# Reading a Nanobody Interface on a Rhodanese-Like Domain

The target is thiosulfate sulfurtransferase like domain containing 1 from Leporidae, a member of the rhodanese family of sulfur-transferring proteins. The binder is a nanobody, a single antibody domain that reaches its target mainly through three loops, CDR1 to CDR3. All structures here, and all gains, losses and ties, are computer estimates, not laboratory measurements.

Target: MAGGARAPSSAPTVSLPELRSLLAAGRARLFDVRSREEAAAGTIPGALNIPVSELESALQMEPAAFQARYSAQKPTLEEENLVFFCQMGRRGSQAAQLARKLGYTGARNYAGAYREWLEQQG

Starting binder: EVQLQASGGGLVQAGGSLRLSCAASGSDDDDFVMAWYRQSPGKERELVAKSTYGRTTYADSVKGRFTISNDAAKNTVDLQMNSLKPEDTAVYYCNAEVVTFRGGRLYGYEVWGQGTQVTVSS

Backbone model:
Amino acid sequence: MAGGARAPSSAPTVSLPELRSLLAAGRARLFDVRSREEAAAGTIPGALNIPVSELESALQMEPAAFQARYSAQKPTLEEENLVFFCQMGRRGSQAAQLARKLGYTGARNYAGAYREWLEQQG
Amino acid sequence: EVQLQASGGGLVQAGGSLRLSCAASGSDDDDFVMAWYRQSPGKERELVAKSTYGRTTYADSVKGRFTISNDAAKNTVDLQMNSLKPEDTAVYYCNAEVVTFRGGRLYGYEVWGQGTQVTVSS
Repeated sequence: MAGGARAPSSAPTVSLPELRSLLAAGRARLFDVRSREEAAAGTIPGALNIPVSELESALQMEPAAFQARYSAQKPTLEEENLVFFCQMGRRGSQAAQLARKLGYTGARNYAGAYREWLEQQG
Repeated sequence: EVQLQASGGGLVQAGGSLRLSCAASGSDDDDFVMAWYRQSPGKERELVAKSTYGRTTYADSVKGRFTISNDAAKNTVDLQMNSLKPEDTAVYYCNAEVVTFRGGRLYGYEVWGQGTQVTVSS
């Protein structure tokens, strides 16, 4: 069959149940790629805010520079559960694709995003 | 404000294929989800396929034949239409549900692209 393979057009995703499990086990790092204004108004507990517009720069920094700028350890290429999210899924998909292009093969999009999180957690 | 431009329609014989594409333009700060609708003469506009960057919904009449896909880097949504039938003849419209964050609040609006004619001859 395989009438012609299509290039992947979106990043792998994680569901809310899986995200909850990963967070409960301490096995995921969560990145809010919305604007700083959005994140300041509320985010998923434990998320590091890196707006999608600066994500490429952030992931290309030396680890010490990343630590200085974001007050967090830069993720390593081997980390398995790097989860990106935004408000409705678009910017999170963009972020996960970018991270994977840079070698972060554990990057995934929480496609339900902050809208789903609020609807089901709040 | 987000704007939509659709392309890819045309005339095709039954059993053939077409690919529709819709490109969104606007602020990178906005988040949105995109869908394809269609309208045949004398009928109501109906949802064909909707994508939320990892979740898809299809009208029953197109399941297994049509595939919606996103490209977050290009801000496009495509509809691959295979095994076309005369009943698929319609004007196809892309749609976006957009959210914007301003002044500490979310607000939303809907945008429609211009229709593109698909005609399937028997």

Numbering runs sequentially along each chain shown.

The site poses a mixed chemical problem. The target's loop from Cys86 to Arg91 offers exposed backbone, the greasy side chain of Met88 and two positive charges, Arg90 and Arg91. Nearby, Glu37 and Glu38 add negative charge beside the small Ala41. A binder must satisfy charge and backbone polarity while still burying some nonpolar surface.

In the starting model, binder Asp31 in CDR1 forms a salt bridge with target Arg91, and its side chain hydrogen-bonds to the loop's backbone. Binder Tyr53 in CDR2 lies against Gly89, Arg90 and Ser93, while Phe101 in CDR3 covers Glu37, Glu38 and Ala41. Each round below tests replacements on the template, the best design so far.

## Round 1: Val33 to Phe, Gly54 to Ala, Arg55 to Asn

Together, Val33 to Phe in CDR1 and Gly54 to Ala and Arg55 to Asn in CDR2 are predicted to favor binding to the target. Val33 touches target Met88; Phe33 touches Met88 and Arg115. Gly54 only grazes Thr13, whereas Ala54 rests on Ala111. Arg55 gives up a salt bridge with Glu116, and Asn55 finds no steady partner. The added nonpolar contact may outweigh that lost bridge, but the three effects are not separated. All three replacements enter the template.

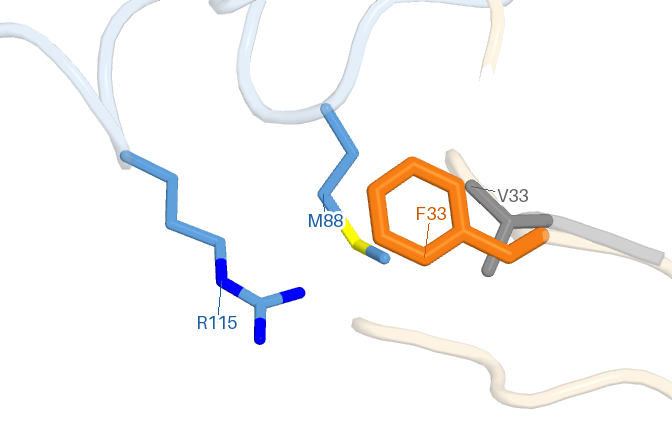
Close-up of Val33 to Phe, with the old side chain gray, the new one orange and target residues Met88 and Arg115 blue. Here and below, any dashes link polar atoms that lie close in one sampled model; the description keeps to bonds found in a majority of the models.

## Round 2: Phe33 to Val

If Phe33 to Val goes ahead, the template is expected to be matched as a binder of the target. Val33 keeps the contact with Met88 and loses the one with Arg115. That extra contact therefore seems to matter little, and the gain in round 1 more likely comes from positions 54 and 55, alone or together. The template keeps Phe33.

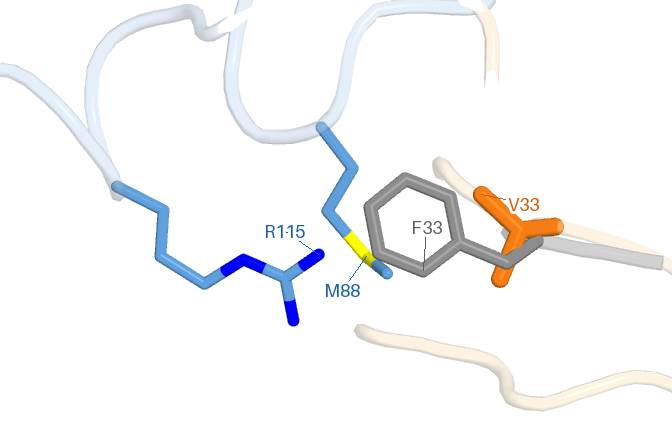
Close-up of Phe33 to Val, with target residues Met88 and Arg115.

## Round 3: Asp31 to Pro

Asp31 to Pro: a far worse binder, by prediction. In the template, the CDR1 Asp31 bridges to Arg91, hydrogen-bonds through its side chain to the backbone of Gln87, Met88 and Arg91, and touches Cys86, Met88 and Arg91. The model finds no trustworthy placement for Pro31, so there are no new contacts to compare. A likely reason is that proline's side chain has neither the charge nor the polar atoms to replace those bonds. The template stands.

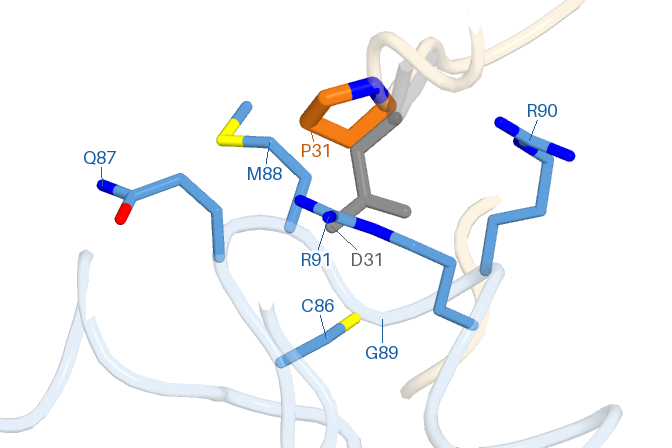
Close-up of Asp31 to Pro, with target residues Cys86, Gln87, Met88, Gly89, Arg90 and Arg91.

## Round 4: Asp30 to Asn, Phe101 to Arg

The predicted change in binding for Asp30 to Asn with Phe101 to Arg is a large decrease. Asp30, in CDR1, uses its backbone to hydrogen-bond to Arg90; Phe101, in CDR3, covers Glu37, Glu38 and Ala41. Neither new residue is placed reliably. Arg101 might be expected to attract the two glutamates, so the contacts leave this result unexplained, and the pair cannot be untangled. The template is unchanged.

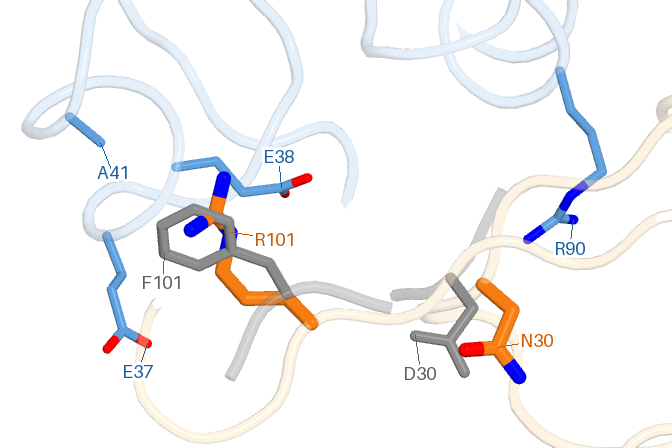
Close-up of Phe101 to Arg and Asp30 to Asn, with target residues Glu37, Glu38, Ala41 and Arg90.

## Round 5: Phe33 to Asn, Phe101 to Leu

Phe33 to Asn and Phe101 to Leu, both within the binding region of the binder, are together predicted to disfavor binding strongly. Asn33 still meets Met88 but not Arg115. Leu101 stays on Glu37 and Glu38 but loses Ala41, and neighboring Leu106 loses Gln87. Leucine's smaller, non-aromatic side chain may cover this patch less well, though this round alone cannot assign the loss. The template is kept.

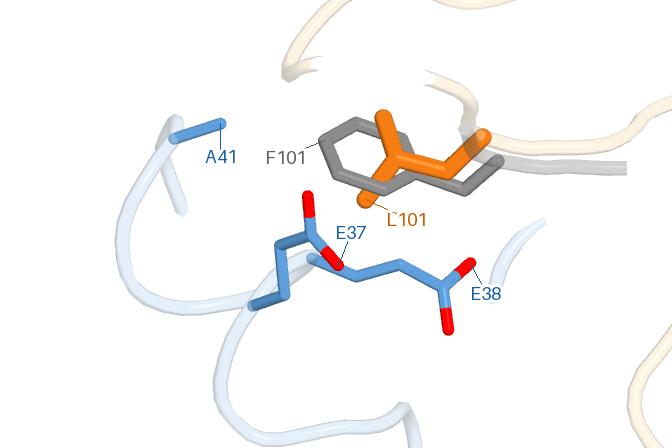
Close-up of Phe101 to Leu, with target residues Glu37, Glu38 and Ala41.

## Round 6: Phe32 to Tyr, Tyr53 to Arg

If Phe32 to Tyr and Tyr53 to Arg go ahead, the template is expected to remain by far the better binder of the target. Tyr32, in CDR1, still lies on Arg90, as Phe32 does. Arg53 leaves Gly89, Arg90 and Ser93 for Gly112 and a salt bridge with Glu119, but it also sits near the like charge of Arg115. Swapping an aromatic ring for positive charge beside arginines is a plausible cause, though the replacements are not tested apart. Neither is adopted.

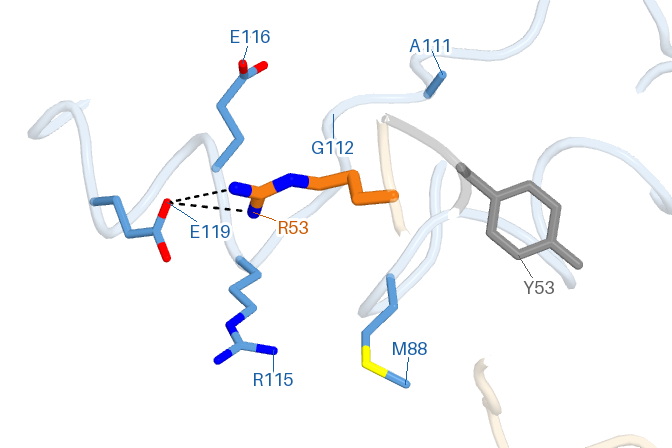
Close-up of Tyr53 to Arg, the old binder laid onto the new pose, with target residues Met88, Ala111, Gly112, Arg115, Glu116 and Glu119.

## Round 7: Asp31 to Asn, Phe33 to Tyr, Tyr53 to Met

Asp31 to Asn, Phe33 to Tyr and Tyr53 to Met: a far worse binder, as modelled. The whole binder shifts on the target. Asn31 keeps only a hydrogen bond to Arg91. Tyr33 still touches Met88 and hydrogen-bonds to its backbone, and Met53 trades Ser93 for Ala111. Binder Glu97 even gains a salt bridge with Arg115. Losing the negative charge at position 31 probably hurts, but three changes share the result. The template remains.

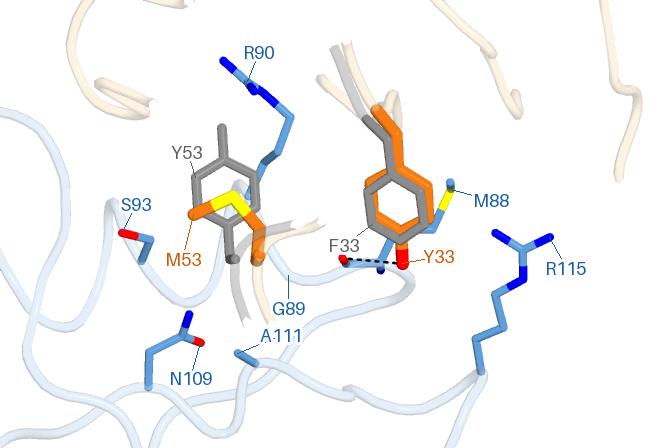
Close-up of Tyr53 to Met and Phe33 to Tyr, with target residues Met88, Gly89, Arg90, Ser93, Asn109, Ala111 and Arg115.

## Round 8: Phe33 to Asn

The predicted change in binding for Phe33 to Asn is essentially none. Asn33 only grazes Met88 and loses Arg115, yet the design holds level, so this spot appears undemanding. The result also sheds light on round 5: on the same template, the large loss there points toward Leu101, or toward the pairing. Phe33 stays in the template.

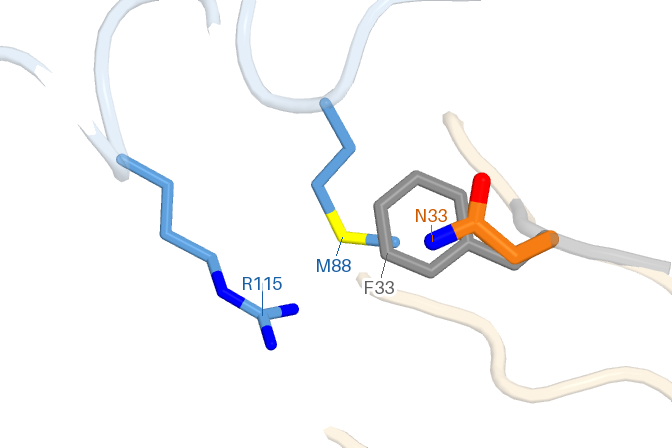
Close-up of Phe33 to Asn, with target residues Met88 and Arg115.

## Round 9: Phe32 to Trp

Phe32 to Trp, within the CDR1 binding region, is predicted to favor binding to the target. Both side chains lie on Arg90. Around Trp32, Asp31 adds a salt bridge with Arg90, and two framework residues gain contacts: Asp71 with Ser9, and the backbone of Ala73 with Gln97. Tryptophan's larger aromatic surface may suit the positively charged arginine better. Trp32 joins the template.

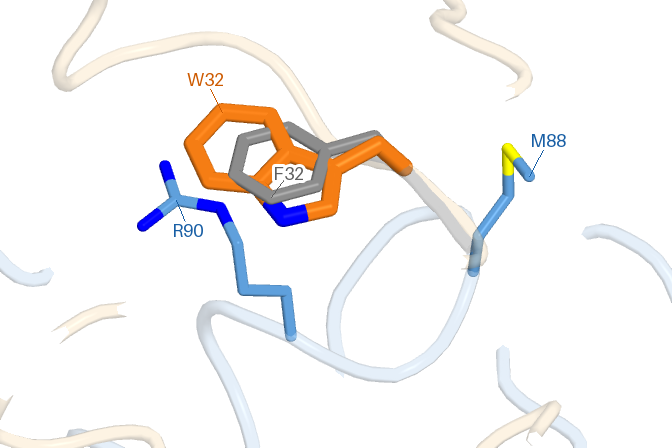
Close-up of Phe32 to Trp, with target residues Met88 and Arg90.

## Round 10: Asp31 to Thr, Phe33 to Trp, Tyr53 to Met

If Asp31 to Thr, Phe33 to Trp and Tyr53 to Met go ahead, the template is expected to be by far the better binder of the target. None of the new side chains has a reliable placement. Thr31 cannot supply the charge with which Asp31 now bridges both Arg90 and Arg91, a likely contributor, but the shares of the three are unknown. The template holds.

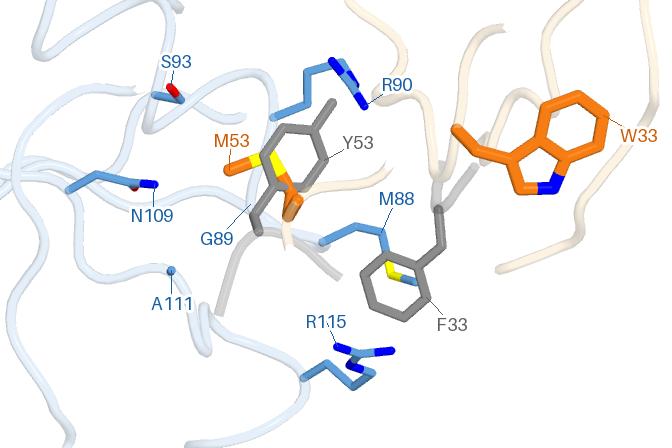
Close-up of Tyr53 to Met and Phe33 to Trp, with target residues Met88, Gly89, Arg90, Ser93, Asn109, Ala111 and Arg115.

## Round 11: Asp31 to Gln, Phe101 to Asp

Asp31 to Gln with Phe101 to Asp: a far worse binder, by prediction. Again no dependable pose emerges. Charge offers a likely reason: Gln31 is neutral where the target presents arginines, and Asp101 is negative where it presents Glu37 and Glu38. Which matters more remains open. The template carries on unaltered.

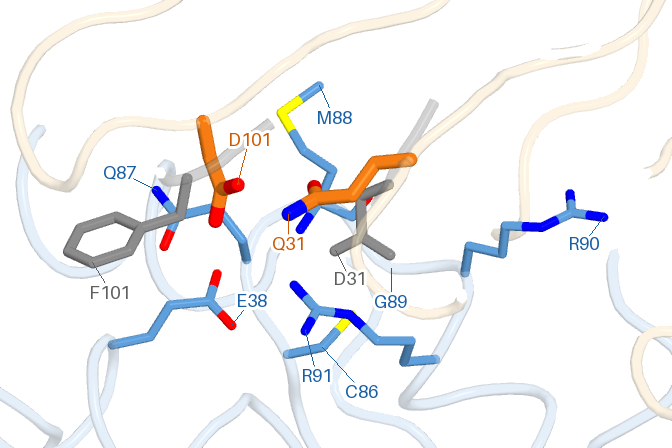
Close-up of Asp31 to Gln and Phe101 to Asp, with target residues Glu38, Cys86, Gln87, Met88, Gly89, Arg90 and Arg91.

## Round 12: Asp31 to Trp, Tyr53 to Gln

The predicted change in binding for Asp31 to Trp with Tyr53 to Gln is a large decrease. The model cannot settle either new side chain. Trp31 is bulky and uncharged, so it probably cannot stand in for Asp31 between the arginines, though Gln53 may share the blame. Both are set aside.

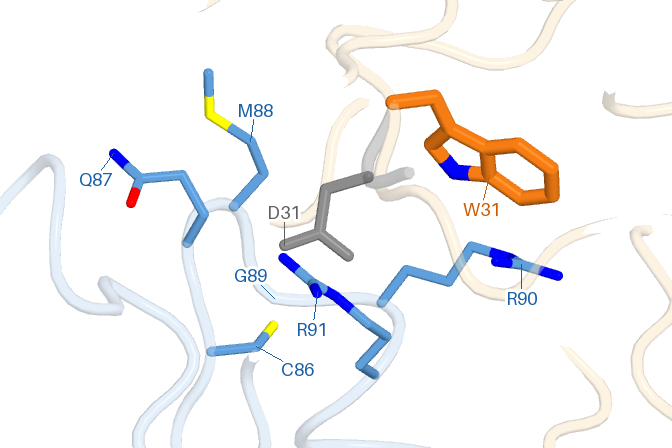
Close-up of Asp31 to Trp, with target residues Cys86, Gln87, Met88, Gly89, Arg90 and Arg91.

## Round 13: Phe33 to Val, Val99 to Ala

Phe33 to Val in CDR1 and Val99 to Ala in CDR3 are together predicted to favor binding to the target. Val33 and Ala99 both still touch Met88. Nearby, the backbone of Ser27 gains a hydrogen bond to Arg90, Asp31 gains one to Arg90's backbone, and Glu97 reaches Met88. The smaller side chains may let the loops settle closer. Since Phe33 to Val is neutral in round 2, Ala99 is a candidate for the gain, but that test uses an earlier template. Both replacements are carried forward.

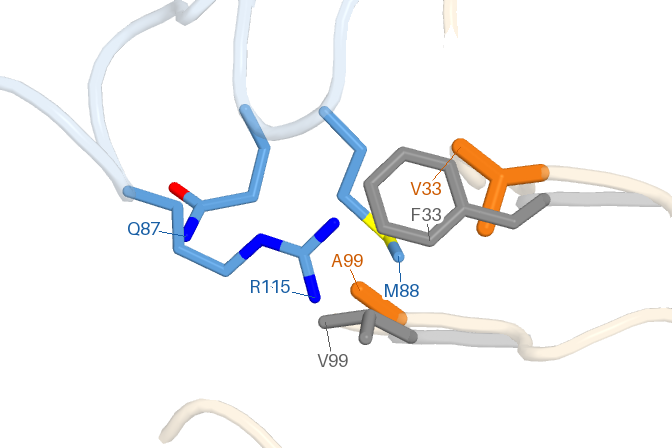
Close-up of Phe33 to Val and Val99 to Ala, with target residues Gln87, Met88 and Arg115.

## Round 14: Asp29 to Leu, Tyr53 to Lys, Phe101 to Met

If Asp29 to Leu, Tyr53 to Lys and Phe101 to Met go ahead, the template is expected to be by far the better binder of the target. The old residues provide a backbone hydrogen bond to Arg91, the cover over Gly89, Arg90 and Ser93, and the cover over Glu37, Glu38 and Ala41. None of the new ones is confidently placed. Lys53 would bring positive charge toward arginines, a plausible but unisolated cause. The template stays put.

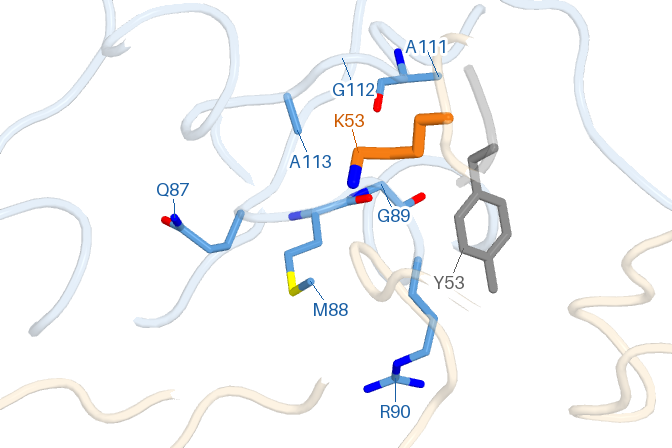
Close-up of Tyr53 to Lys, the variant laid onto the earlier design's pose, with target residues Gln87, Met88, Gly89, Arg90, Ala111, Gly112 and Ala113.

## Round 15: Asp28 to Ala, Asp29 to Ser, Tyr53 to Ala

Asp28 to Ala, Asp29 to Ser and Tyr53 to Ala: a far worse binder, as modelled. Ala28 and Ser29 keep their hydrogen bonds to Arg90 and Arg91, which come from the backbone. Ala53 touches Gly89 and Ala111 but loses Arg90 and Ser93, and Asp31 loses its bridge to Arg90. The small Ala53 probably leaves too little surface in place of the ring, although the other two changes may contribute. The template is retained.

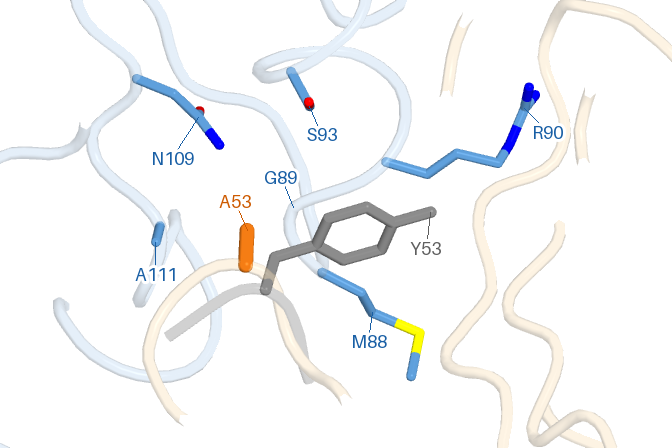
Close-up of Tyr53 to Ala, with target residues Met88, Gly89, Arg90, Ser93, Asn109 and Ala111.

## Round 16: Tyr53 to Gln

The predicted change in binding for Tyr53 to Gln is a clear decrease, though not a drastic one. Gln53 keeps Gly89 and Ser93, adds Ala111 and hydrogen-bonds to Ser93, but loses Arg90; Asp31 also loses Cys86. The new hydrogen bond apparently does not repay the lost aromatic contact with Arg90. Here position 53 is tested alone, and Tyr53 stays.

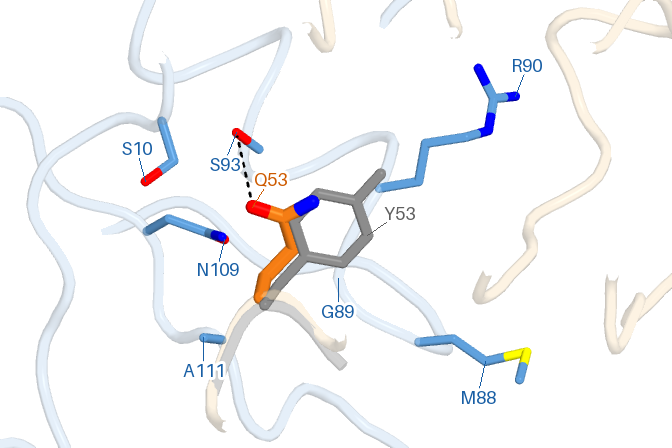
Close-up of Tyr53 to Gln, with target residues Ser10, Met88, Gly89, Arg90, Ser93, Asn109 and Ala111.

## Round 17: Ser27 to Glu, Leu106 to Ile

Ser27 to Glu in CDR1 and Leu106 to Ile in CDR3 are together predicted to disfavor binding to the target. Ile106 still rests on Gln87, as Leu106 does. Glu27 merely brushes Arg90, and the backbone hydrogen bond from position 27 disappears. That lost bond is the likelier reason, but the pair is not separated. The template does not change.

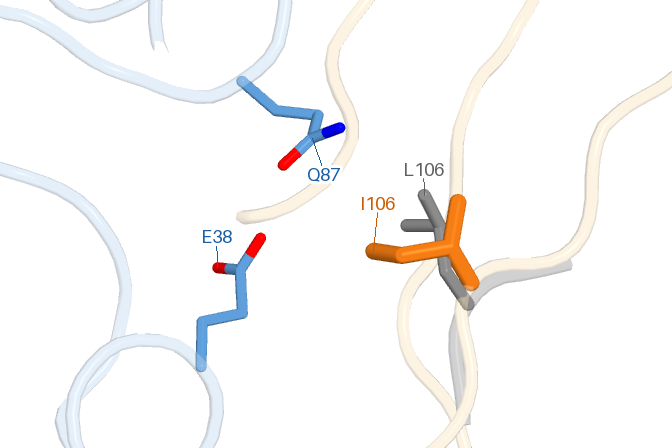
Close-up of Leu106 to Ile, with target residues Glu38 and Gln87.

## The design that emerges

The best design is the template from round 13. It differs from the start by Phe32 to Trp, Gly54 to Ala, Arg55 to Asn and Val99 to Ala, with position 33 back at valine. It is predicted to bind far better than the start, and its modelled interface is confident.

Final binder: EVQLQASGGGLVQAGGSLRLSCAASGSDDDDWVMAWYRQSPGKERELVAKSTYANTTYADSVKGRFTISNDAAKNTVDLQMNSLKPEDTAVYYCNAEVATFRGGRLYGYEVWGQGTQVTVSS

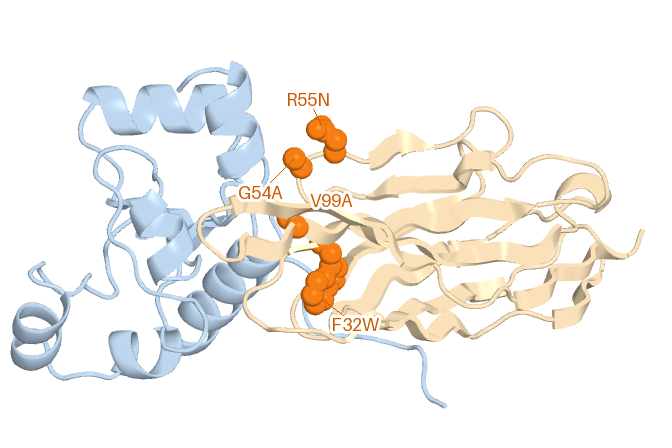
The whole final complex, target pale blue and binder pale orange, with the side chains that differ from the start as orange spheres.

## What this target wants from a binder

The predictions favor an aspartate at binder position 31, where its charge meets Arg90 and Arg91 and its side chain bonds to the loop backbone. Proline alone is far worse there, and asparagine, threonine, glutamine and tryptophan all appear in far worse combinations.

Position 53 favors tyrosine against Gly89, Arg90 and Ser93. Glutamine alone is worse, and arginine, lysine, methionine and alanine fare badly in company. Position 101 favors phenylalanine over Glu37, Glu38 and Ala41; arginine, leucine, aspartate and methionine all accompany large losses, though none is tested alone.

Position 32 favors a broad aromatic, with tryptophan ahead of phenylalanine on Arg90. Position 33 is forgiving: valine, phenylalanine and asparagine come out about level in single tests. Alanine at 54 and 99 and asparagine at 55 belong to successful combinations, so their individual worth is less certain.

The backbone of residues 27 to 30 also matters, since it hydrogen-bonds to Arg90 and Arg91; the shape of CDR1 is worth preserving even where its side chains can vary. Above all, the predictions advise against giving up the negative charge at 31 or the aromatic rings at 53 and 101. A single new bond or a seemingly matched charge does not reliably make up for them.